Side-chain chemistry at an antibody interface with a Mop domain-containing protein

A surface that mixes charges of both signs with small nonpolar side chains sets a binder an awkward problem. Covering the nonpolar groups displaces water, but any charge buried along the way needs a new partner. The target here, a Mop domain-containing protein from an unclassified Hydrogenophaga, offers such a surface across its strands, helices and loops.

Target sequence: MVWVQLRTPGGASLTASVTRESADLLGLAPGLEVLALCKATAVTVLSAARVATAVKGDAAAQRCSLEGRVERVAKGADRDEVVLALEVGGHWVGFAPHPSTARVGSRAVATMPYAAFVVGLVG

Starting antibody Fv: VH: EVQLVESGGGLVQPGRSLTLSCGASGFTFSEKAMHWVRQAPGKGLEWVSGINDDGSDTGYADSVKGRFIISRDNAKNSLYLHMRSLTAEDTALYYCAKRRGFLMYFFSRADYWGQGTLVTVSS VL: QSVLTQPPSVSAAPGQKVAISCSGSTSNIGSEDVSWYQQFPGTAPKLLLYDNFNRPSGIPDRFSGSKSGTSATLGITGLQTGDEAVYFCSTWDDSLDVGLFGGGTKLTVL

Computed backbone of the complex, before any changes:
């Protein structure tokens, strides 16, 4: 597996885990513009009060973390769909597990595994 | 324009206490994590302490833990460092630094620094 | 003794390039984003790169960053005499629960 460092247009830093074959086939190199896709169901949204255990130690291993503020919440049966406006710019979608304190305007962190990304070429 | 102005430094005897202040302007202080970083004369940078945007969590370097207390007053746009039981090893220029984010954990985004206030601990 | 290890100094001629390394561990560089600071004598540090490779506004693209495993690298191309400074890497350590700086690397442009 190869770790690829990505920057979003909004300024967020992400790491994607891809196979060496995929990296070679796509011609991945510094400066290349790519599309990175992540299923919203692979993104966990945590309130600021719960984030310490999720971003420390083994729980943080090979995971990205993005700070944001809740812009929208859609209630679900066992988790809520949350849209974050990221601190660095842009938006991110994920799921807040119950019990959840996510509500519009609250601070939250989106976390997702490096392996949750699919990387492809633009165009 | 972002401005951070440290004050309260000076010459103190070992074993005494001192409180540093940092006045902030040009940004929404209550939305950003803040840090104290020090630099002994002729030496490198040492992180001292950090505090979340709302003061909900704090952190300390081992060298100051139990002796220093970081605090903030978001109504006054002010950051403080209360230093007790000072020793010669605490002699340094103390910088106030603003983080581009609300959690003190990710010290990777200290985007604005003050000019520092000098603390000299000597008999 | 810094947890993050940098070479104490590097040098190269104007117009050339250098790489400044920063070695850490899985609990810091391996898990957390790295920033780089530039410090000229008698001045406060200035954020040069954040989140491993992002440049703040006003930092020219001849400054670049990367990380691999538990190591980070600051690259500087087209060296100018005005680049002479001390360069510090920085990150958070998840096990120690503290912010870290490397010991600093003094760049000399000959």
């Amino acid at each position: 597996m190869v770790w690829v460092q990505l920057r979003t247009p909004g300024g967020a830093s992400l790491t994607a885990s891809v196979t060496r074959e995929s990296a070679d086939l796509l011609g991945l190199a510094p400066g290349l513009e790519v599309l990175a896709l992540c299923k919203a169901t692979a993104v966990t949204v945590l309130s600021a009060a719960r984030v310490a255990t999720a971003v420390k130690g083994d729980a943080a291993a090979q995971r990205c973390s993005l700070e944001g503020r809740v812009e929208r919440v859609a209630k679900g049966a066992d988790r809520d769909e949350v849209v974050l406006a990221l601190e660095v710019g842009g938006h991110w979608v994920g799921f807040a597990p119950h019990p959840s304190t996510a509500r519009v305007g609250s601070r939250a962190v989106a976390t997702m595994p490096y392996a949750a990304f699919v990387v492809g070429l633009v165009g | 324009e972002v401005q951070l102005v440290e004050s309260g430094g000076g010459l103190v005897q070992p074993g005494r206490s001192l409180t540093l202040s940092c006045g902030a302007s040009g940004f929404t202080f209550s939305e950003k994590a803040m840090h104290w970083v020090r630099q002994a004369p002729g030496k490198g940078l040492e992180w001292v302490s950090g505090i979340n945007d709302d003061g909900s969590d704090t952190g300390y370097a081992d060298s100051v833990k139990g002796r220093f207390i970081i605090s903030r007053d978001n109504a006054k746009n002010s950051l403080y460092l209360h230093m007790r039981s000072l020793t010669a090893e605490d002699t340094a220029l103390y910088y106030c630094a603003k983080r581009r984010g609300f959690l003190m954990y990710f010290f990777s985004r200290a985007d604005y620094w003050g000019q520092g206030t000098l603390v000299t601990v000597s008999s | 003794q810094s947890v993050l290890t940098q070479p104490p100094s590097v040098s190269a001629a104007p117009g050339q390039k250098v790489a400044i390394s920063c070695s850490g561990s899985t609990s810091n560089i391996g898990s957390e984003d790295v920033s780089w600071y530039q410090q000229f004598p008698g001045t406060a540090p200035k954020l040069l790169l954040y989140d491993n490779f992002n440049r703040p506004s006003g930092i020219p693209d001849r400054f670049s960053g990367s990380k691999s495993g538990t190591s980070a690298t600051l690259g500087i191309t087209g060296l100018q005499t005005g680049d002479e400074a001390v360069y510090f890497c920085s990150t958070w350590d998840d096990s120690l629960d503290v912010g870290l700086f490397g010991g600093g690397t003094k760049l000399t442009v000959l």

All structures and binding effects come from computational models, and none is measured. Numbering runs sequentially along each chain rather than following an antibody scheme. Binder residues are marked heavy or light, and all others belong to the target.

In the starting design, heavy CDR-H3 lies across E67 and the helix bearing V51, A52 and V55, while acidic side chains of CDR-H2 pair with R107. Light CDR-L2 meets Q5, R7 and S13, and CDR-L3 reaches K56.

The first trial swaps light E32→R in CDR-L1, where the glutamate only grazes V55. The variant shows improved predicted binding and becomes the best design so far. The arginine hydrogen-bonds to the V55 backbone, although heavy R109 loses its salt bridge with E67. A long hydrogen-bond donor probably suits an exposed backbone carbonyl, to which glutamate has nothing to donate.

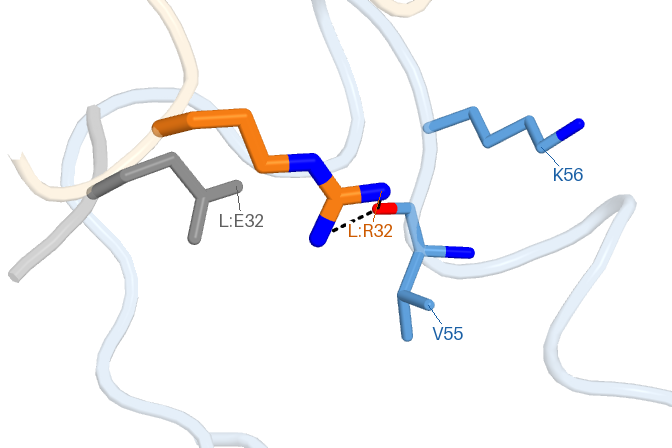
Light E32→R beside V55 and K56, with the old side chain gray, the new one orange and target residues blue. These views use one predicted model apiece and draw its polar contacts as dashes; only those that persist from model to model count as bonds in the text.

The second trial makes light N54→D/D97→N. Light N54, in CDR-L2, hydrogen-bonds to S13, and light D97, in CDR-L3, forms a salt bridge with K56. The complex is predicted to form about as readily, and the swaps are not kept. The new aspartate rests against R7 and the new asparagine against K56, while the bridge from heavy D53 to R69 disappears. These polar contacts may be dispensable, or gains and losses may cancel.

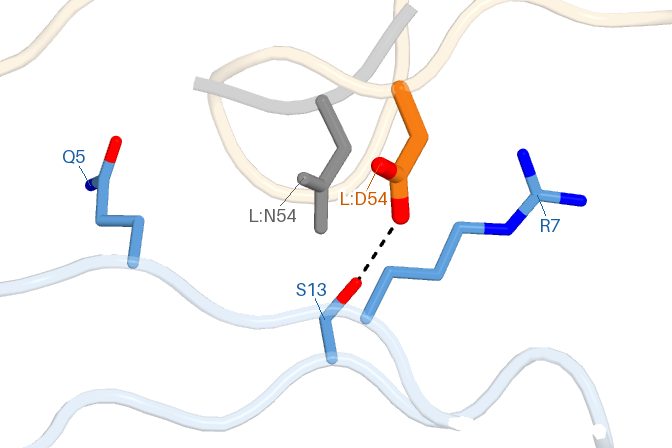
Light N54→D with Q5, R7 and S13.

The third trial tests heavy D53→E, at a CDR-H2 aspartate that pairs with both R69 and R107. Computationally, this looks like a downgrade. The glutamate still touches R107 but makes neither salt bridge, and heavy E31 takes up R69. Since the charge is unchanged, the extra methylene probably misplaces the carboxylate.

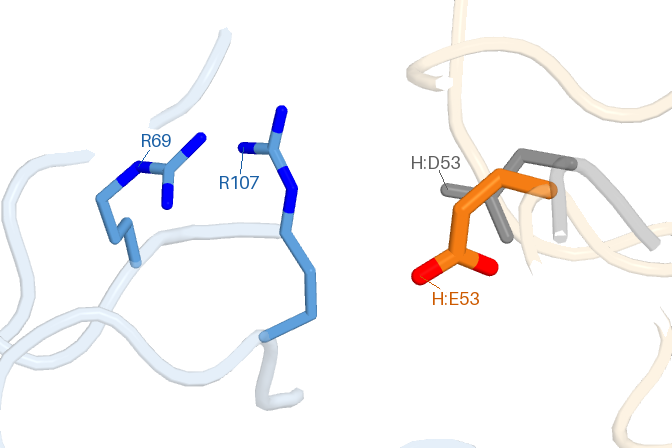
Heavy D53→E with R69 and R107.

The fourth trial makes heavy R99→I/G101→Y in CDR-H3. The arginine forms a salt bridge with E67, which the glycine just brushes. Against the target, the variant is predicted to perform far worse than the best design so far. The tyrosine lies against E67, and the isoleucine finds no stable contact. Covering a carboxylate while removing its counter-charge is a plausible cause, though losing glycine could also strain the loop.

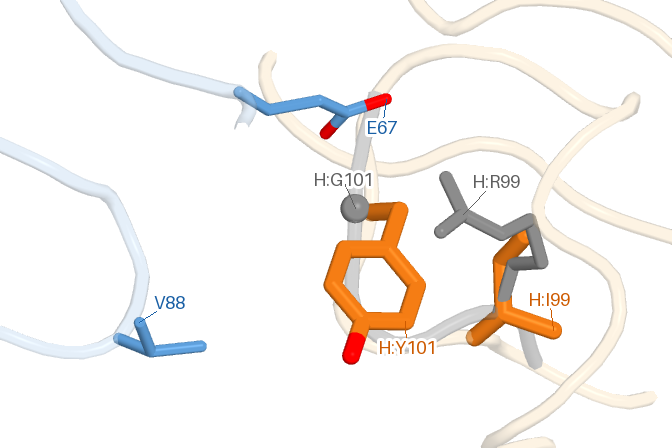
Heavy R99→I/G101→Y with E67 and V88.

The fifth trial combines heavy F106→I/light N54→H. The CDR-H3 phenylalanine spans V55, S65 and E67, and the asparagine bonds to S13. The variant shows reduced predicted binding. The isoleucine reaches only E67, the histidine leans on R7, and light R32 loses its bond to V55. A side chain branched close to the backbone may cover this patch poorly, but either swap could be responsible.

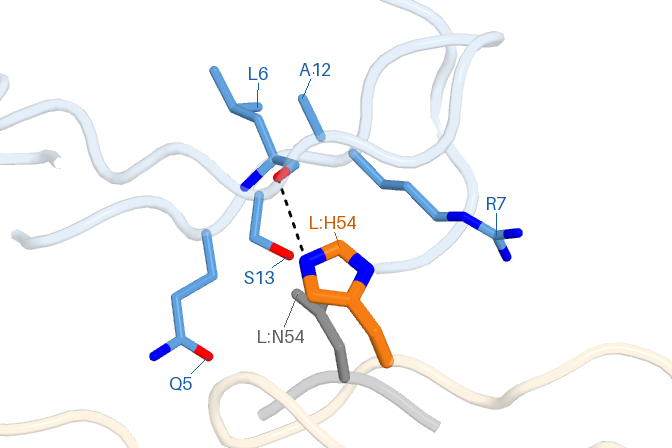
Light N54→H with Q5, L6, R7, A12 and S13.

The sixth trial makes light G30→L/D94→V. The CDR-L1 glycine has no lasting contact, while the CDR-L3 aspartate touches K56 and bonds to the G57 backbone. Upon these swaps, the complex is predicted to form more readily, and both are carried forward. The leucine settles against W3 and Y114, and its backbone bonds to Y114. The valine meets A60 and makes a main-chain hydrogen bond with G57. Added nonpolar burial seems to outweigh the lost salt bridges from heavy K32 to E87 and heavy D53 to R69.

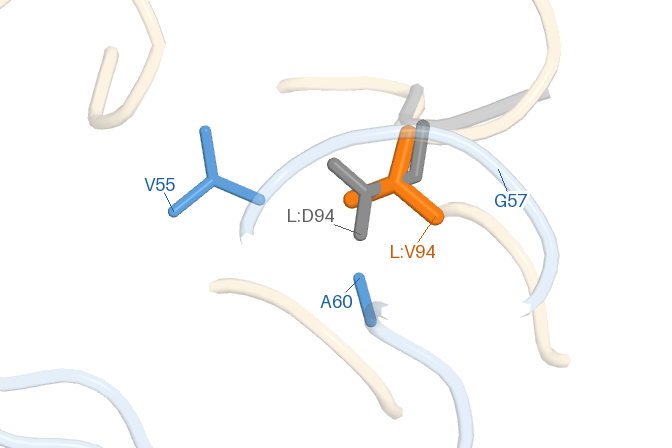
Light D94→V with V55, G57 and A60, the old binder laid onto the new pose.

The seventh trial swaps light R32→L, at the arginine bonded to the V55 backbone. In the model, this is a large downgrade. Leucine makes no steady contact, heavy Y105 leaves V55 and K56, and light L30 loses its bond to Y114, despite some new contacts elsewhere. As glutamate is also less favorable here, the position appears to need a donor with reach, which may steady the neighboring loops too.

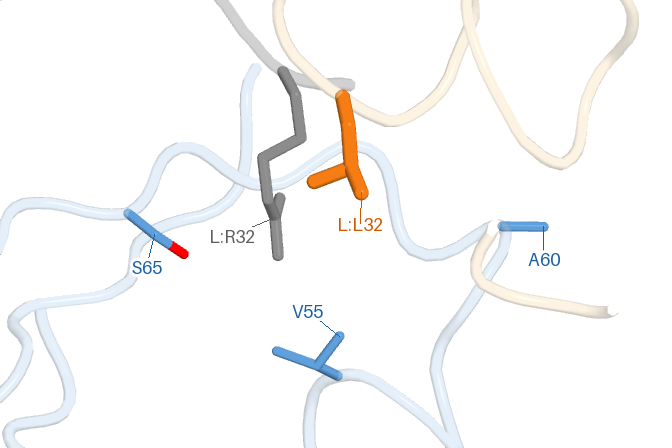
Light R32→L with V55, A60 and S65.

The eighth trial makes heavy F106→L/light D33→E. The phenylalanine now rests on S65 and E67, and the CDR-L1 aspartate hydrogen-bonds to S13. The variant is predicted to outperform the best design so far and replaces it. Leucine keeps both of the ring's partners, whereas the glutamate scarcely reaches S13. Heavy F102 trades G68 for V109, light L30 gains Q62, and light S31 gains A61. The benefit may come from this resettling and cannot be assigned to either swap. Unlike the earlier isoleucine, leucine retains S65, although the backgrounds differ.

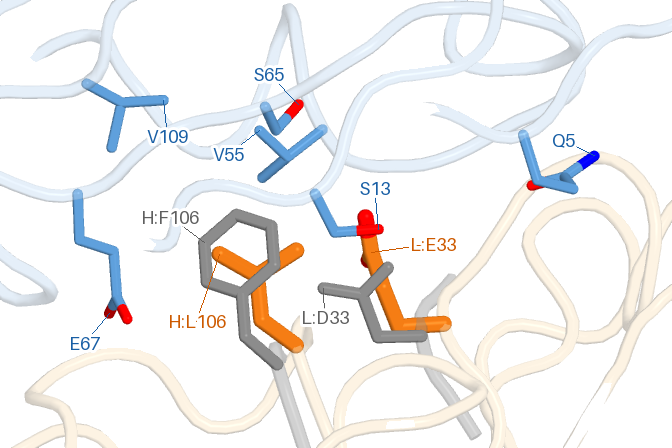
Heavy F106→L/light D33→E with Q5, S13, V55, S65, E67 and V109.

The ninth trial tests light F53→L, where the CDR-L2 ring lies against R7. The variant shows essentially unchanged predicted binding and is set aside. Leucine only skims Q5 and R7, which suggests that the ring's contact contributes little.

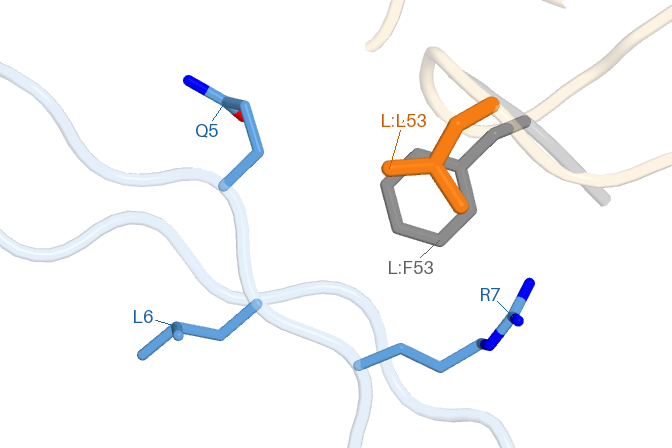
Light F53→L with Q5, L6 and R7.

The tenth trial makes light L30→G/V94→D, restoring the starting residues. The leucine touches W3 and Q62 and bonds to Y114, while the valine bonds to G57 and covers it along with A60 and A61. The complex is predicted to form far less readily. The pose shifts, the glycine loses hold of the target, and the aspartate turns to K56. Heavy Y105 also leaves V55. This supports the view that the nonpolar pair helps seat the light chain.

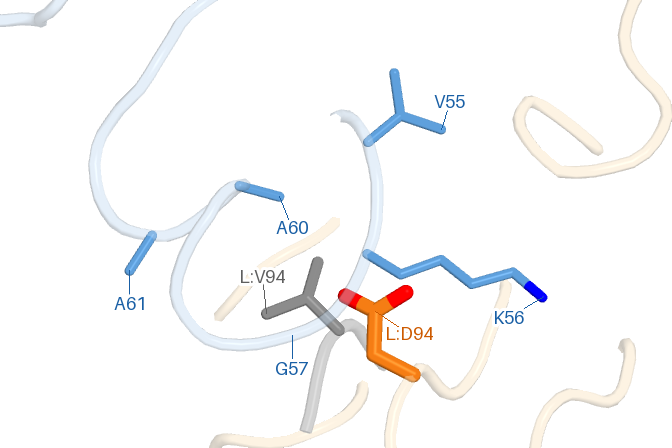
Light V94→D with V55, K56, G57, A60 and A61.

The eleventh trial combines heavy L103→F/light L30→I. Heavy L103, in CDR-H3, touches V51 and E67 and bonds to the latter through its backbone, while light L30 engages W3, Q62 and Y114. By computation the change is about even, and it is not adopted. Both backbone bonds survive, and the phenylalanine extends to A48, R107 and V109. However, the isoleucine misses Q62, heavy F102 loses V109 and heavy L106 loses S65. The larger ring may partly just take over its neighbor's contact.

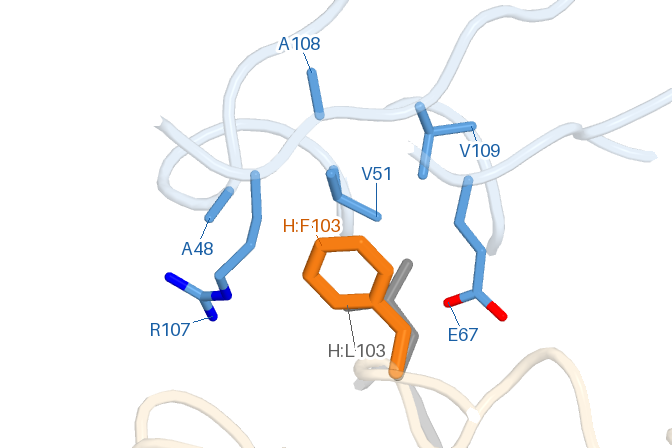
Heavy L103→F with A48, V51, E67, R107, A108 and V109.

The twelfth trial makes light S31→A/N52→L. The CDR-L1 serine sits against A61 and bonds to the Q62 backbone, and the CDR-L2 asparagine bonds to S13. The variant is predicted to fare far worse than the best design so far. Alanine has no stable partner and leucine lies against Q5. Light L30 also loses Q62 and its bond to Y114, and light V94 loses A61. The two small polar side chains may hold the light chain in register, though their roles are not separated.

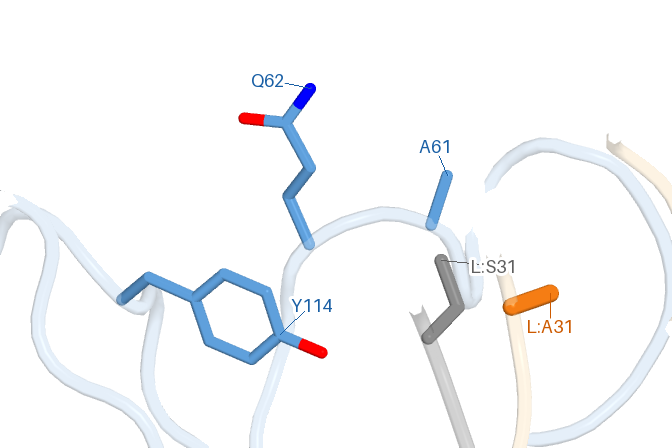
Light S31→A with A61, Q62 and Y114.

The thirteenth trial swaps heavy R109→Y, at a CDR-H3 arginine that by now only brushes V88. The variant shows much the same predicted binding and is not retained. Tyrosine makes no persistent contact, so the position is probably peripheral in this pose.

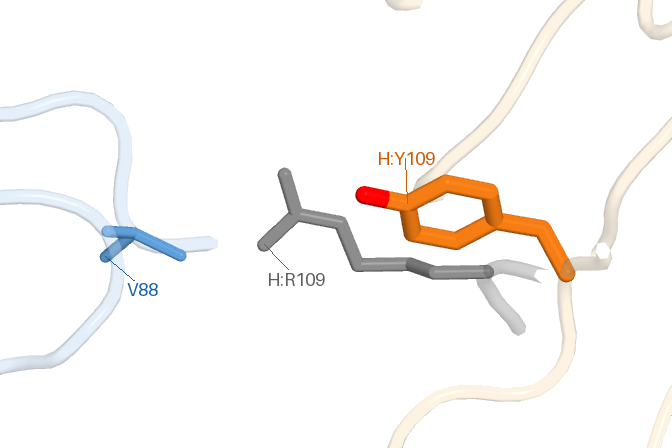
Heavy R109→Y with V88.

The fourteenth trial swaps light V94→S, changing only the valine that covers G57, A60 and A61. The complex is predicted to form much less readily. Serine keeps the main-chain bond to G57 but loses both alanines, and light L30 and light S31 lose contacts nearby. Because that bond survives, the valine's nonpolar bulk appears to be what matters, consistent with the poorer showing of designs carrying aspartate here.

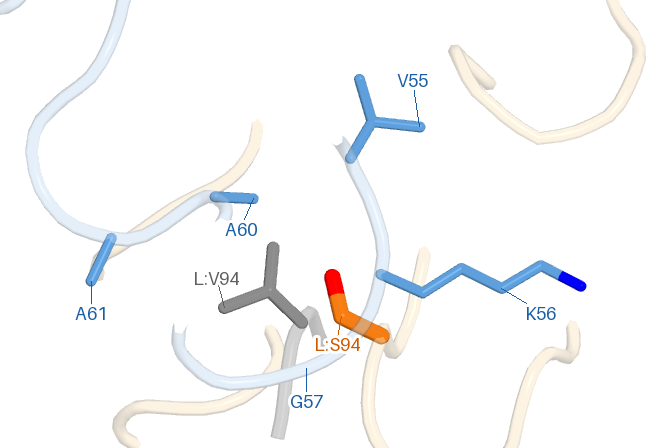
Light V94→S with V55, K56, G57, A60 and A61.

The fifteenth trial makes light S31→K/N52→D, at the residues bonded to the Q62 backbone and S13, respectively. The modelled result is a large downgrade. Lysine forms a salt bridge with D58, and aspartate barely reaches Q5. Both original hydrogen bonds are gone, as in the twelfth trial, and heavy F102 and heavy L106 lose V109 and S65. An exposed ion pair apparently cannot make up for these losses.

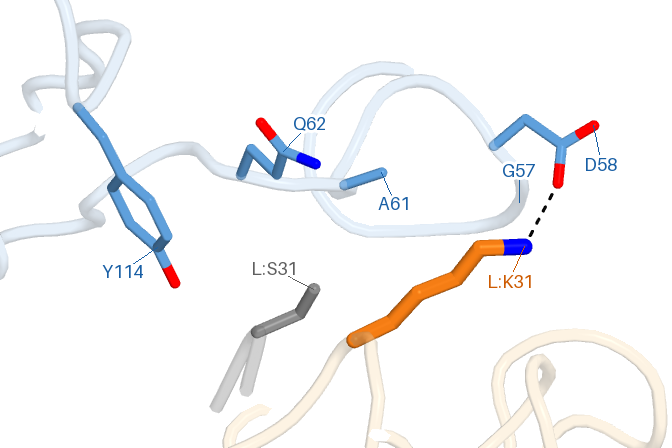
Light S31→K with G57, D58, A61, Q62 and Y114.

The overall best is therefore the design from the eighth trial, which carries heavy F106→L and light G30→L/E32→R/D33→E/D94→V. It is predicted to bind far better than the starting design, with a confidently modelled interface.

Final design: VH: EVQLVESGGGLVQPGRSLTLSCGASGFTFSEKAMHWVRQAPGKGLEWVSGINDDGSDTGYADSVKGRFIISRDNAKNSLYLHMRSLTAEDTALYYCAKRRGFLMYLFSRADYWGQGTLVTVSS VL: QSVLTQPPSVSAAPGQKVAISCSGSTSNILSREVSWYQQFPGTAPKLLLYDNFNRPSGIPDRFSGSKSGTSATLGITGLQTGDEAVYFCSTWDVSLDVGLFGGGTKLTVL

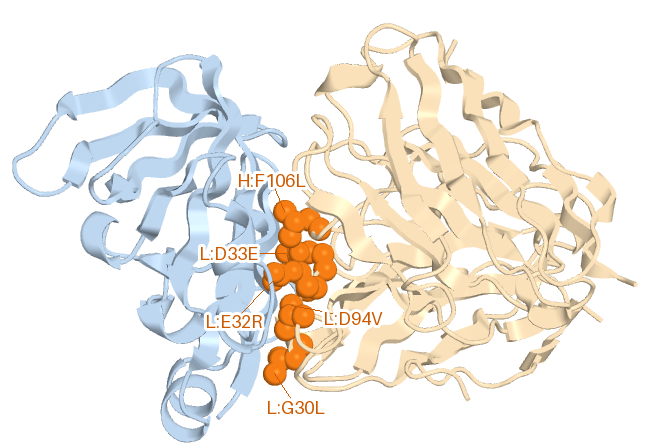
The whole final complex, with the target pale blue, the binder pale orange and the side chains that differ from the start as orange spheres.

For this target, the predictions favor a light chain fitted closely to the stretch from V55 to Q62. The clearest preferences, each supported by a single swap, are arginine at light 32 for the V55 backbone and nonpolar valine at light 94 over A60 and A61. Combined swaps also favor an aliphatic residue at light 30 against W3, with light S31 and light N52 preserved as small hydrogen-bonding partners for Q62 and S13.

On the heavy chain, the predictions favor the short aspartate at heavy 53 beside R107 and retention of heavy R99 and heavy G101 beside E67. Around E67 lie the hydrophobic side chains of heavy 102, 103 and 106, with backbone bonds from the first two. Light 53 and heavy 109 tolerate the swaps tried. The changes to avoid are lengthening heavy D53, shortening light R32 to a nonpolar residue, making light 94 polar, and giving up close hydrogen bonds for extra bulk or an exposed charge.